Q: The target is a Competence/damage-inducible protein A from Pseudomonadota, possibly just one domain of it, and the binder is a nanobody. Here are the starting sequences, each numbered straight along its chain rather than by an antibody scheme.
Target: MPGTRIKKEETHSMNPTAAVIIIGNEILSGRTEDTNISHIARRLSDVGIALIECRVVRDREDEIIEAVNALRTKYSYVFTTGGIGPTHDDITIPSLAKAFGVAVERNIQVESKLREHYASRTNASNLRMADFPAGASVVWHGEQFAPGCIMENVIVLAGLPRVMHIMLEAALPMLQHGQPTHTRQVDVWAYESQIAEGLETVQNQFPNLDIGSYPYKIDGRVGTALVARGTNAAEVEAAFDAISDMLANVGAEVRAA
Starting binder: QVQLVESGGSLVQPGGSLRLSCAASGRTDSIYAMGWFRQAPGKEREFVAAIIWSTGSTNYADSAKGRFTLSRDNTKNTVYLQMNSLKPDDTAVYYCAARLYPGRLRRPESYDYWGQGTQVTVSS

Folding the sequences together gives this model.
Amino acid sequence: MPGTRIKKEETHSMNPTAAVIIIGNEILSGRTEDTNISHIARRLSDVGIALIECRVVRDREDEIIEAVNALRTKYSYVFTTGGIGPTHDDITIPSLAKAFGVAVERNIQVESKLREHYASRTNASNLRMADFPAGASVVWHGEQFAPGCIMENVIVLAGLPRVMHIMLEAALPMLQHGQPTHTRQVDVWAYESQIAEGLETVQNQFPNLDIGSYPYKIDGRVGTALVARGTNAAEVEAAFDAISDMLANVGAEVRAA
Amino acid sequence: QVQLVESGGSLVQPGGSLRLSCAASGRTDSIYAMGWFRQAPGKEREFVAAIIWSTGSTNYADSAKGRFTLSRDNTKNTVYLQMNSLKPDDTAVYYCAARLYPGRLRRPESYDYWGQGTQVTVSS
Repeated sequence: MPGTRIKKEETHSMNPTAAVIIIGNEILSGRTEDTNISHIARRLSDVGIALIECRVVRDREDEIIEAVNALRTKYSYVFTTGGIGPTHDDITIPSLAKAFGVAVERNIQVESKLREHYASRTNASNLRMADFPAGASVVWHGEQFAPGCIMENVIVLAGLPRVMHIMLEAALPMLQHGQPTHTRQVDVWAYESQIAEGLETVQNQFPNLDIGSYPYKIDGRVGTALVARGTNAAEVEAAFDAISDMLANVGAEVRAA
Repeated sequence: QVQLVESGGSLVQPGGSLRLSCAASGRTDSIYAMGWFRQAPGKEREFVAAIIWSTGSTNYADSAKGRFTLSRDNTKNTVYLQMNSLKPDDTAVYYCAARLYPGRLRRPESYDYWGQGTQVTVSS
């Protein structure tokens, strides 16, 4: 068809956005330090999906439904972690099905693989991991454990880091990607207050970048990490050069790499 | 590339029925979902219904529930929108759309390919 235009995202379009829901009493009780948010953030940044919001909720149906419904209407993608194991208090799948107003259905292919894996140890509990919201797409990863799923814009991942990492890697190619985020960083032996005015001046020169400072202390010595981030690599490099010039002008000591 | 061709738009009386179809061609093996949107004069394009290709799962706007049924024919790469109990408020250009990736089904900006549209007019 002459003149028919396929919609394409221009380089000026915003990247897809995301949120993460951590479903886990163990995080809220302090029993377990969460490492899943940071891992997801790094992997999404690599594929140009902007992680905007994270929530931690209890293993309660009403809290899961509220968070899922609030976030899935706001962001391009919502990732959930936790609550998909074989026990009765693993309620993520039935809660998600209720949030979408659909039934929970057993996936026959997943059930078959679980029966093969567990063999004589197959029971109702481990077969529950073959249950998904009606309409969900199973995300096959090739391992022996039960897969996650995608329901519209909600990606369901395990809570255990190793399993979550594998599930995430299987899901990412199925999602729409954006422009990867470029990052440049320099660390200096200076208080934030010593560089704050100069850094604000650089931010004003590059309004489309995220330029920030992050204090640190190593062996009693105070320093600041200065970071420039954005989707335009040339702009990030130009901002990094401006930061370096500012640091030279204030006489800040750069921390050796 | 995916091309989408709608058909079946017509003039009908209030209370009547109409069946729209949308045939997909080209690189159709990559389609995640297909949807119907509509746009009345002077209004923004609004969601009507969508179907996830691999599972057949459907999602309907509130205005469509109970009156419209979306179905698919896997062998013809075609979706059908059966519209019953049509009202004058249903008058619009109906657009078929397709998307390659999982995501929010109700947002028109999330769809990658669009048809030319087919006019539905409900008038006494």
How does the starting design sit?

A: One caution first: every structure and every binding effect here is computed, not measured, and any of them may be mistaken. In the model, the binder leans on the target with two loops, CDR2 and CDR3. In CDR2, binder T55 hydrogen-bonds to the backbone of target G135, S57 rests against the same glycine, and N59 hydrogen-bonds to target E152. CDR3 does more. Its Y101 lies against target L175 and Q176, P102 sits on I150 and pairs through its backbone with Y77, and G103 pairs backbone to backbone with E152. R104 and R107 reach the backbones of Y75 and T73, while L105 covers part of E152. This design is the first reference.

Q: How does Y32L+L105P look for binding?

A: Promising: predicted binding improves, so this variant becomes the reference. Position 32 is in CDR1, where the tyrosine only grazes target S137 and E152; the leucine has no steady contact. In CDR3, P105 still packs against E152, as L105 did. Around them, P102 gains L175 but loses its backbone bond to Y77, and T55 and R104 each lose some packing. Contacts are traded rather than simply added, so they don't explain the gain. One possibility is that proline, a rigid residue, steadies the loop, but the two mutations are not separated.

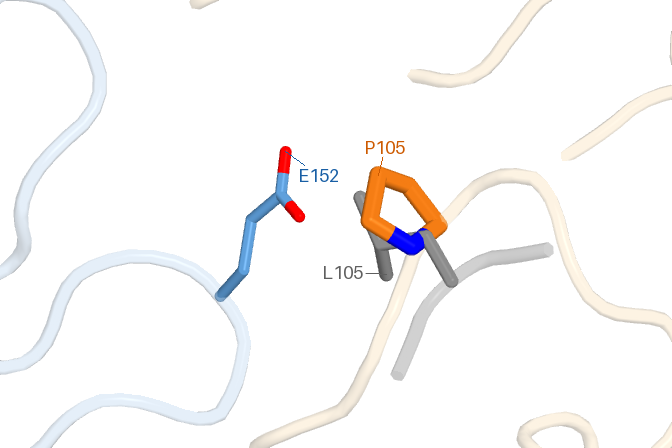
Close-up of L105P, with the old side chain in gray, the new one in orange and the target's E152 in blue. Throughout, dashed lines are the polar contacts of just the one model drawn; a bond that most other predictions lack is treated as absent in the text.

Q: With G103Q+E109D+S110Y, all in CDR3, is binding to the target tightened or loosened?

A: Loosened, by the look of it, and the predicted loss is large. The reference stays. Before the change, G103 pairs with the backbone of target E152, E109 makes a backbone hydrogen bond to K8, and S110 lies at the edge of K8. Afterwards the model can't place the binder with any confidence, so there are no new contacts to trust. A likely contributor is G103Q, which puts a sizeable side chain where glycine has none, though the three mutations arrive together.

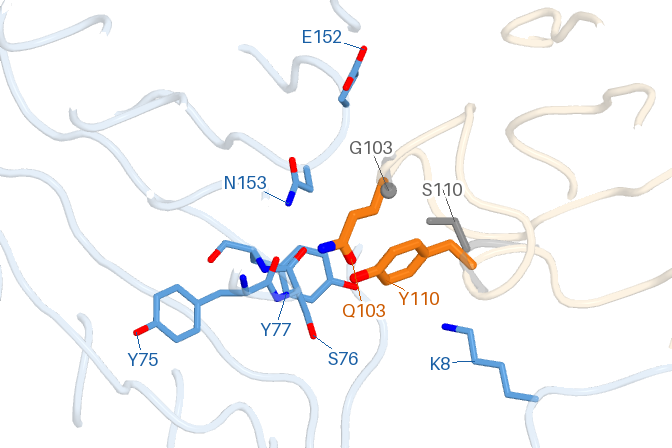
G103Q and S110Y laid onto the earlier design's pose, with target residues K8, Y75, S76, Y77, E152 and N153.

Q: Can the L100T+Y101K+P102V+P105I variant out-bind the reference?

A: No, it falls far short in the prediction, and the reference is kept. L100 has no steady contact with the target, but its neighbors do: Y101 lies on L175 and Q176, P102 on I150 and L175, and P105 on E152. With all four replaced, the predicted placement is no longer reliable. Y101K may well hurt, since it swaps an aromatic ring beside a greasy leucine for a charged chain. Which mutation matters most can't be told from this variant.

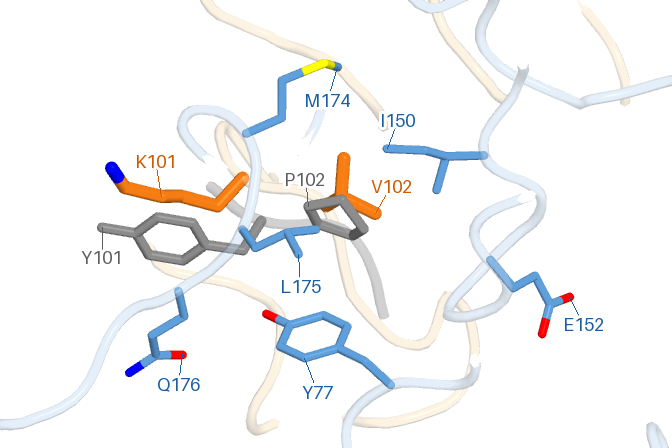
Close-up of P102V and Y101K, with target residues Y77, I150, E152, M174, L175 and Q176.

Q: Does P102A+P108E enhance binding of the binder to the target?

A: No, predicted binding is about the same, so the reference doesn't change. A102 gives up the contact with L175 but keeps I150, touches Y77, and pairs backbone to backbone with target M174. Position 108 has no steady contact before or after. Nearby, L32 and Y101 now reach M174, and S57 hydrogen-bonds to the backbone of G135. These extra contacts bring no predicted gain, a reminder that a longer contact list isn't the same as tighter binding.

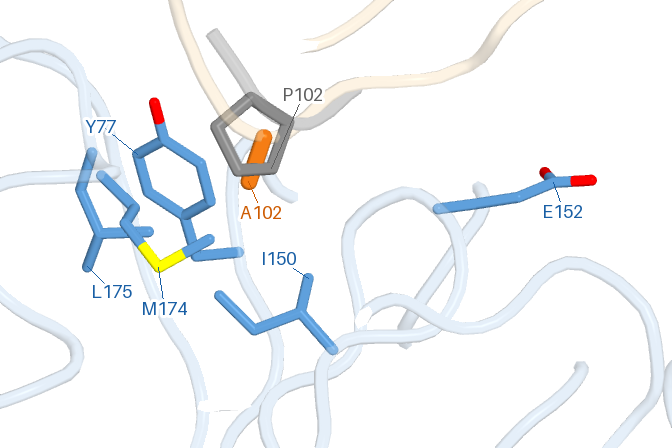
Close-up of P102A, with target residues Y77, I150, E152, M174 and L175.

Q: Is binding to the target diminished in the I52Y+L100T variant?

A: Yes, it is predicted to be much diminished, and the reference stands. I52 is in CDR2, where it skims target G135 and S137. L100 is in CDR3 and doesn't steadily touch the target at all. Yet with both changed, the model loses its confident placement. The contacts can't say why. A polar threonine in place of a greasy leucine could unsettle the loop from within, but tyrosine's bulk at 52 is an equally open suspect here.

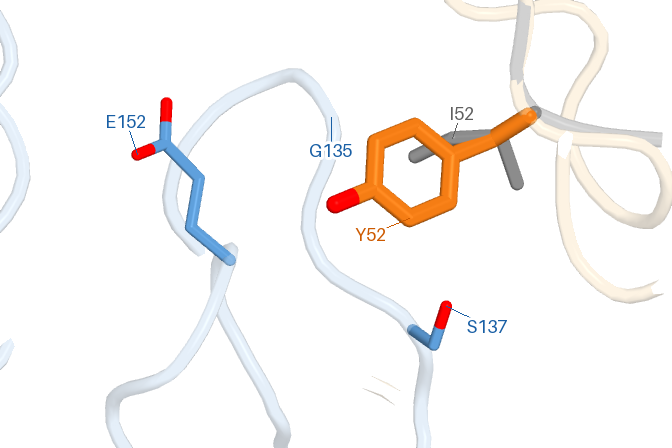
I52Y laid onto the earlier design's pose, with target residues G135, S137 and E152.

Q: Weaker or stronger: the binder with I52Y+P102A+S110E+D112N?

A: Stronger, by a large predicted margin, and all four mutations go into the new reference. The binder shifts on the target. Y52 now touches the edge of E152, and A102 pairs through its backbone with both Y77 and M174 while still resting on I150. E110 moves from the edge of K8 to that of S76, and N112 from I6 and K8 to Q176. Y101 adds M174 to its packing, and R104 and R107 hydrogen-bond to the backbones of Y75 and T73. W114 loses its contact with I6. Since P102A made no difference alongside P108E, it probably isn't the whole story, but the gain can't be assigned to any one mutation. I52Y, at least, is compatible with strong predicted binding, which shifts suspicion for the previous variant toward L100T.

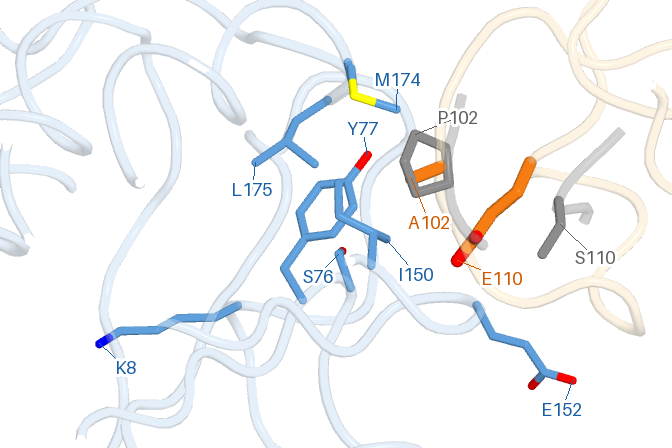
Close-up of P102A and S110E, with target residues K8, S76, Y77, I150, E152, M174 and L175.

Q: How does M34V+L100T look for binding?

A: Poor; predicted binding deteriorates sharply, and the reference is unchanged. Neither M34, in CDR1, nor L100 steadily touches the target, before or after. L32 even gains packing on M174, and Y52 on E152. The contacts therefore don't account for the loss. L100T has now been present in three poor variants, so a supporting role for the greasy leucine inside the binder is a reasonable guess.

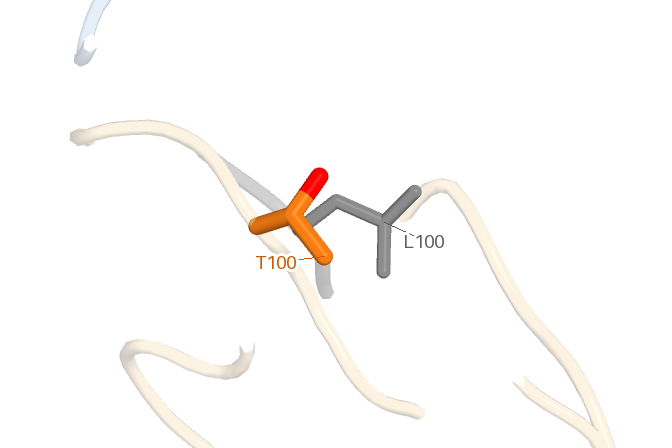
Close-up of L100T, with no target residue near enough to be drawn.

Q: With S57D+Y101K+A102L+N112T, is binding to the target tightened or loosened?

A: Loosened, by the look of it, and heavily in the prediction. The reference remains. S57 had been resting on G135, Y101 on M174, L175 and Q176, and A102 on I150, with its backbone paired to Y77 and M174; N112 only brushed Q176. No dependable placement survives the changes. Lysine at 101 again replaces an aromatic ring with a charge beside greasy M174 and L175, a plausible cause, though not an isolated one.

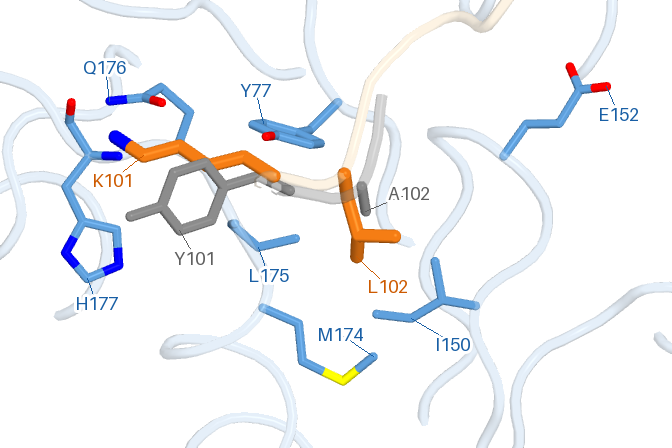
A102L and Y101K laid onto the earlier design's pose, with target residues Y77, I150, E152, M174, L175, Q176 and H177.

Q: Can the Y52N+Y101F+G103E variant out-bind the reference?

A: No, it is predicted to fall far short, so nothing is carried forward. Y52 had been at the edge of E152, Y101 on M174, L175 and Q176, and G103 paired with the backbone of E152. The model no longer settles on a placement. G103E is a natural suspect, because it brings a negative charge close to the target's own negative E152. The other two mutations may contribute.

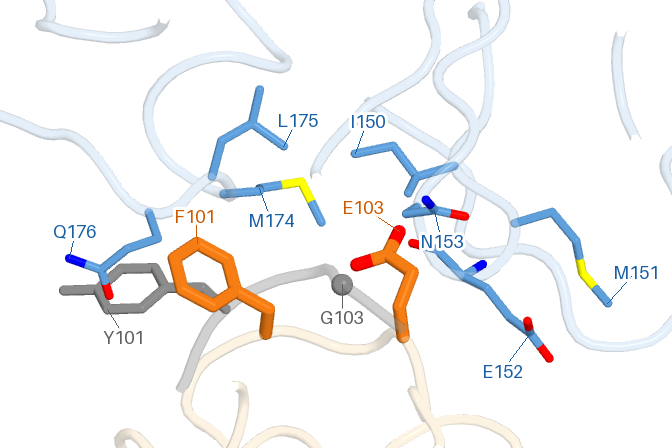
Y101F and G103E laid onto the earlier design's pose, with target residues I150, M151, E152, N153, M174, L175 and Q176.

Q: Does T55I+S57N, both in CDR2, enhance binding of the binder to the target?

A: No, it reduces predicted binding, plainly though not drastically, and the reference holds. Both residues rest against G135 before, and both replacements still do. The listed contacts therefore give no reason for the loss, and the pair can't be split into separate effects.

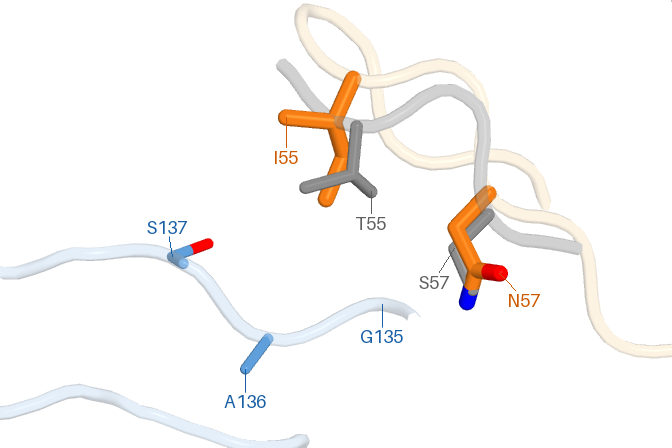
Close-up of T55I and S57N, with target residues G135, A136 and S137.

Q: Is binding to the target diminished in the Y52F+Y101G+R104Y+R107G variant?

A: Yes, greatly diminished in the prediction, and the reference is retained. Y101 covers M174, L175 and Q176. R104 hydrogen-bonds to the backbones of T73 and Y75 and packs on N153, and R107 hydrogen-bonds to the backbone of T73. After the changes the binder has no trustworthy placement. The simplest reading is that too much is removed at once: glycine has no side chain to do the work of either Y101 or R107.

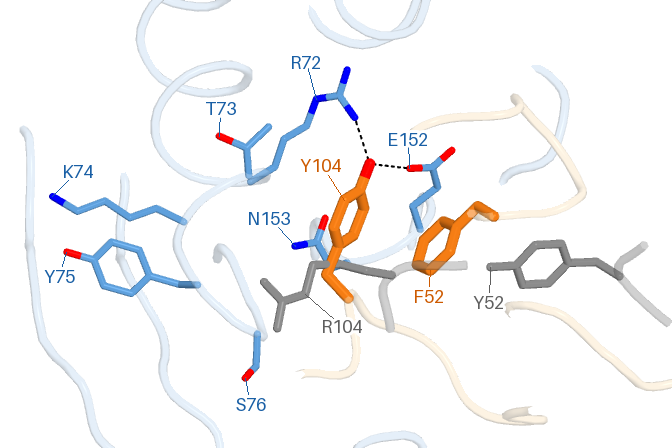
Close-up of R104Y and Y52F, with target residues R72, T73, K74, Y75, S76, E152 and N153.

Q: Weaker or stronger: the binder with N59R+Y101L+A102L+R104Y?

A: Weaker, by a large predicted margin; the reference stays put. N59 had hydrogen-bonded to E152, Y101 and A102 had held the stretch around M174, and R104 had reached the backbones of T73 and Y75. None of this can be read with confidence in the variant. Arginine's positive charge might seem to suit E152, but any such benefit doesn't rescue the group. Leucine at 101 is greasy but lacks the aromatic ring, which may be part of the problem.

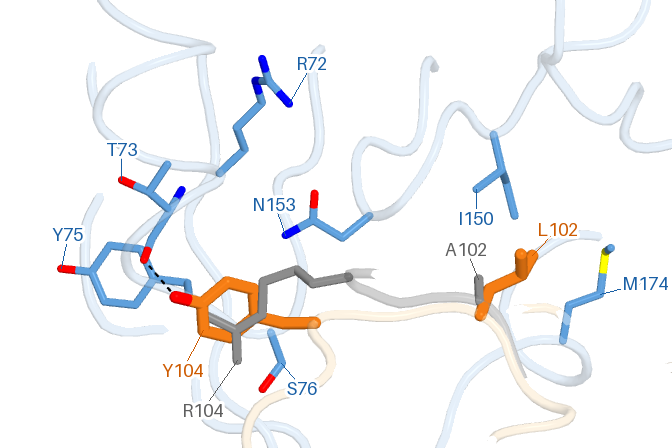
Close-up of R104Y and A102L, with target residues R72, T73, Y75, S76, I150, N153 and M174.

Q: How does Y52K+S54G+G103D look for binding?

A: Poor; predicted binding drops severely, and the reference is not replaced. Y52 and S54 make only marginal contact, with E152 and S137 respectively, while G103 pairs with the backbone of E152. The model again finds no placement it trusts. As with glutamate at 103, aspartate sets a negative charge near E152, which likely disfavors binding, though the CDR2 mutations could share the blame.

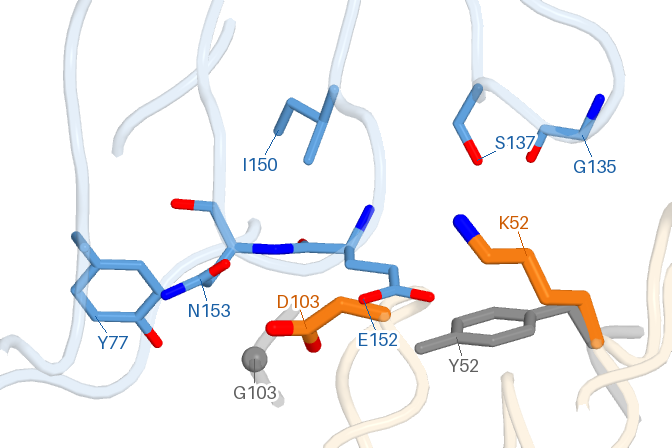
G103D and Y52K laid onto the earlier design's pose, with target residues Y77, G135, S137, I150, E152 and N153.

Q: With Y101F+R104Q+R107L, is binding to the target tightened or loosened?

A: Loosened, by the look of it, and the predicted loss is large. The reference survives. Here the contacts can be read, although the binder shifts. F101 still packs on M174, L175 and Q176, just as the tyrosine did. Q104 keeps N153 but loses the hydrogen bonds to the backbones of T73 and Y75, and L107 touches nothing steadily. The loss most likely lies with the two arginines, whose long polar chains had made those bonds, but which one matters more is unclear.

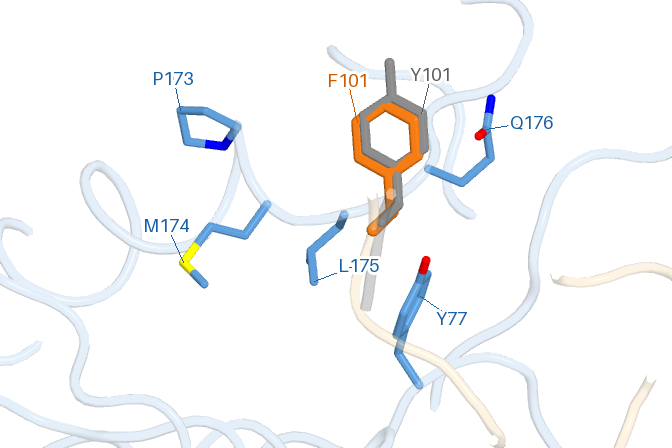
Close-up of Y101F, with target residues Y77, P173, M174, L175 and Q176.

Q: Can the M34V+S57L+P108E variant out-bind the reference?

A: Yes, it can, according to the prediction, and it becomes the new reference. V34 and E108 have no steady target contact, like the residues they replace. L57 keeps G135 and adds M151, a greasy partner for a greasy side chain. T55 hydrogen-bonds to the backbone of G135, and R104 packs on Y75, while R104 loses its bond to T73 and G103 its pairing with E152. S57L is the likeliest source of the gain, since it alone of the three adds a direct contact, but it isn't tested alone.

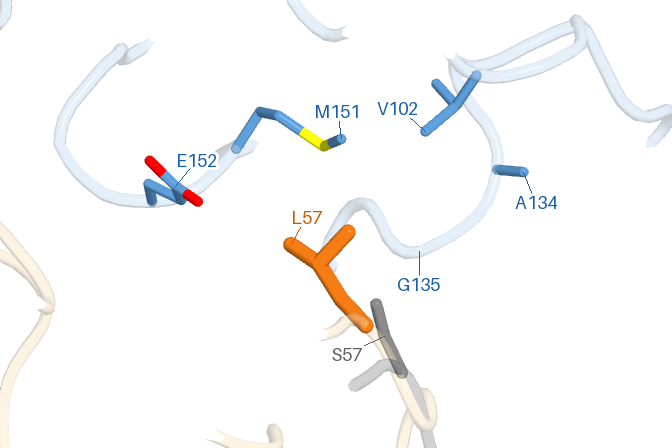
Close-up of S57L, with target residues V102, A134, G135, M151 and E152.

Q: Which design ends up best, and how does it compare with the start?

A: This last reference does, and its predicted binding is far better than the starting design's. It carries Y32L, M34V, I52Y, S57L, P102A, L105P, P108E, S110E and D112N. In its confidently modelled pose, G103 pairs with the backbone of N153 instead of E152.
Final binder: QVQLVESGGSLVQPGGSLRLSCAASGRTDSILAVGWFRQAPGKEREFVAAIYWSTGLTNYADSAKGRFTLSRDNTKNTVYLQMNSLKPDDTAVYYCAARLYAGRPRREEEYNYWGQGTQVTVSS

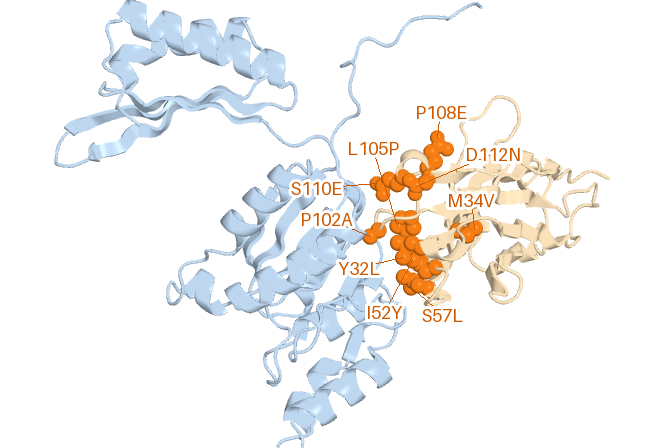
The whole final complex, target in pale blue and binder in pale orange, with the side chains that differ from the start shown as orange spheres.

Q: So what does this target want from a binder?

A: The predictions favor a CDR3 that lies along the target's 72–77 and 173–176 stretches, with CDR2 covering G135 and the strand at 150–152. At 101 they favor an aromatic side chain against M174, L175 and Q176: lysine, leucine and glycine appear only in poor variants. Phenylalanine keeps the contacts, but has only been tried in poor company. At 102, small alanine is tolerated and pairs through its backbone, while valine and leucine appear only in losing groups. Position 103 is best left as glycine, with acidic residues near E152 a particular risk. Arginine at 104 is worth keeping for its reach to the target's backbone; R107 is less certain, because its bond to T73 is not among the final design's main contacts. Proline at 105 sits well on E152.

In CDR2, the predictions favor tyrosine at 52, threonine at 55, a greasy leucine at 57 to meet M151, and asparagine at 59 to hydrogen-bond with E152. Finally, L100 deserves protection even though it doesn't steadily touch the target: every variant with threonine there is predicted to be far worse. Most of these mutations were tried in groups, so each lesson is a lean, not a proof.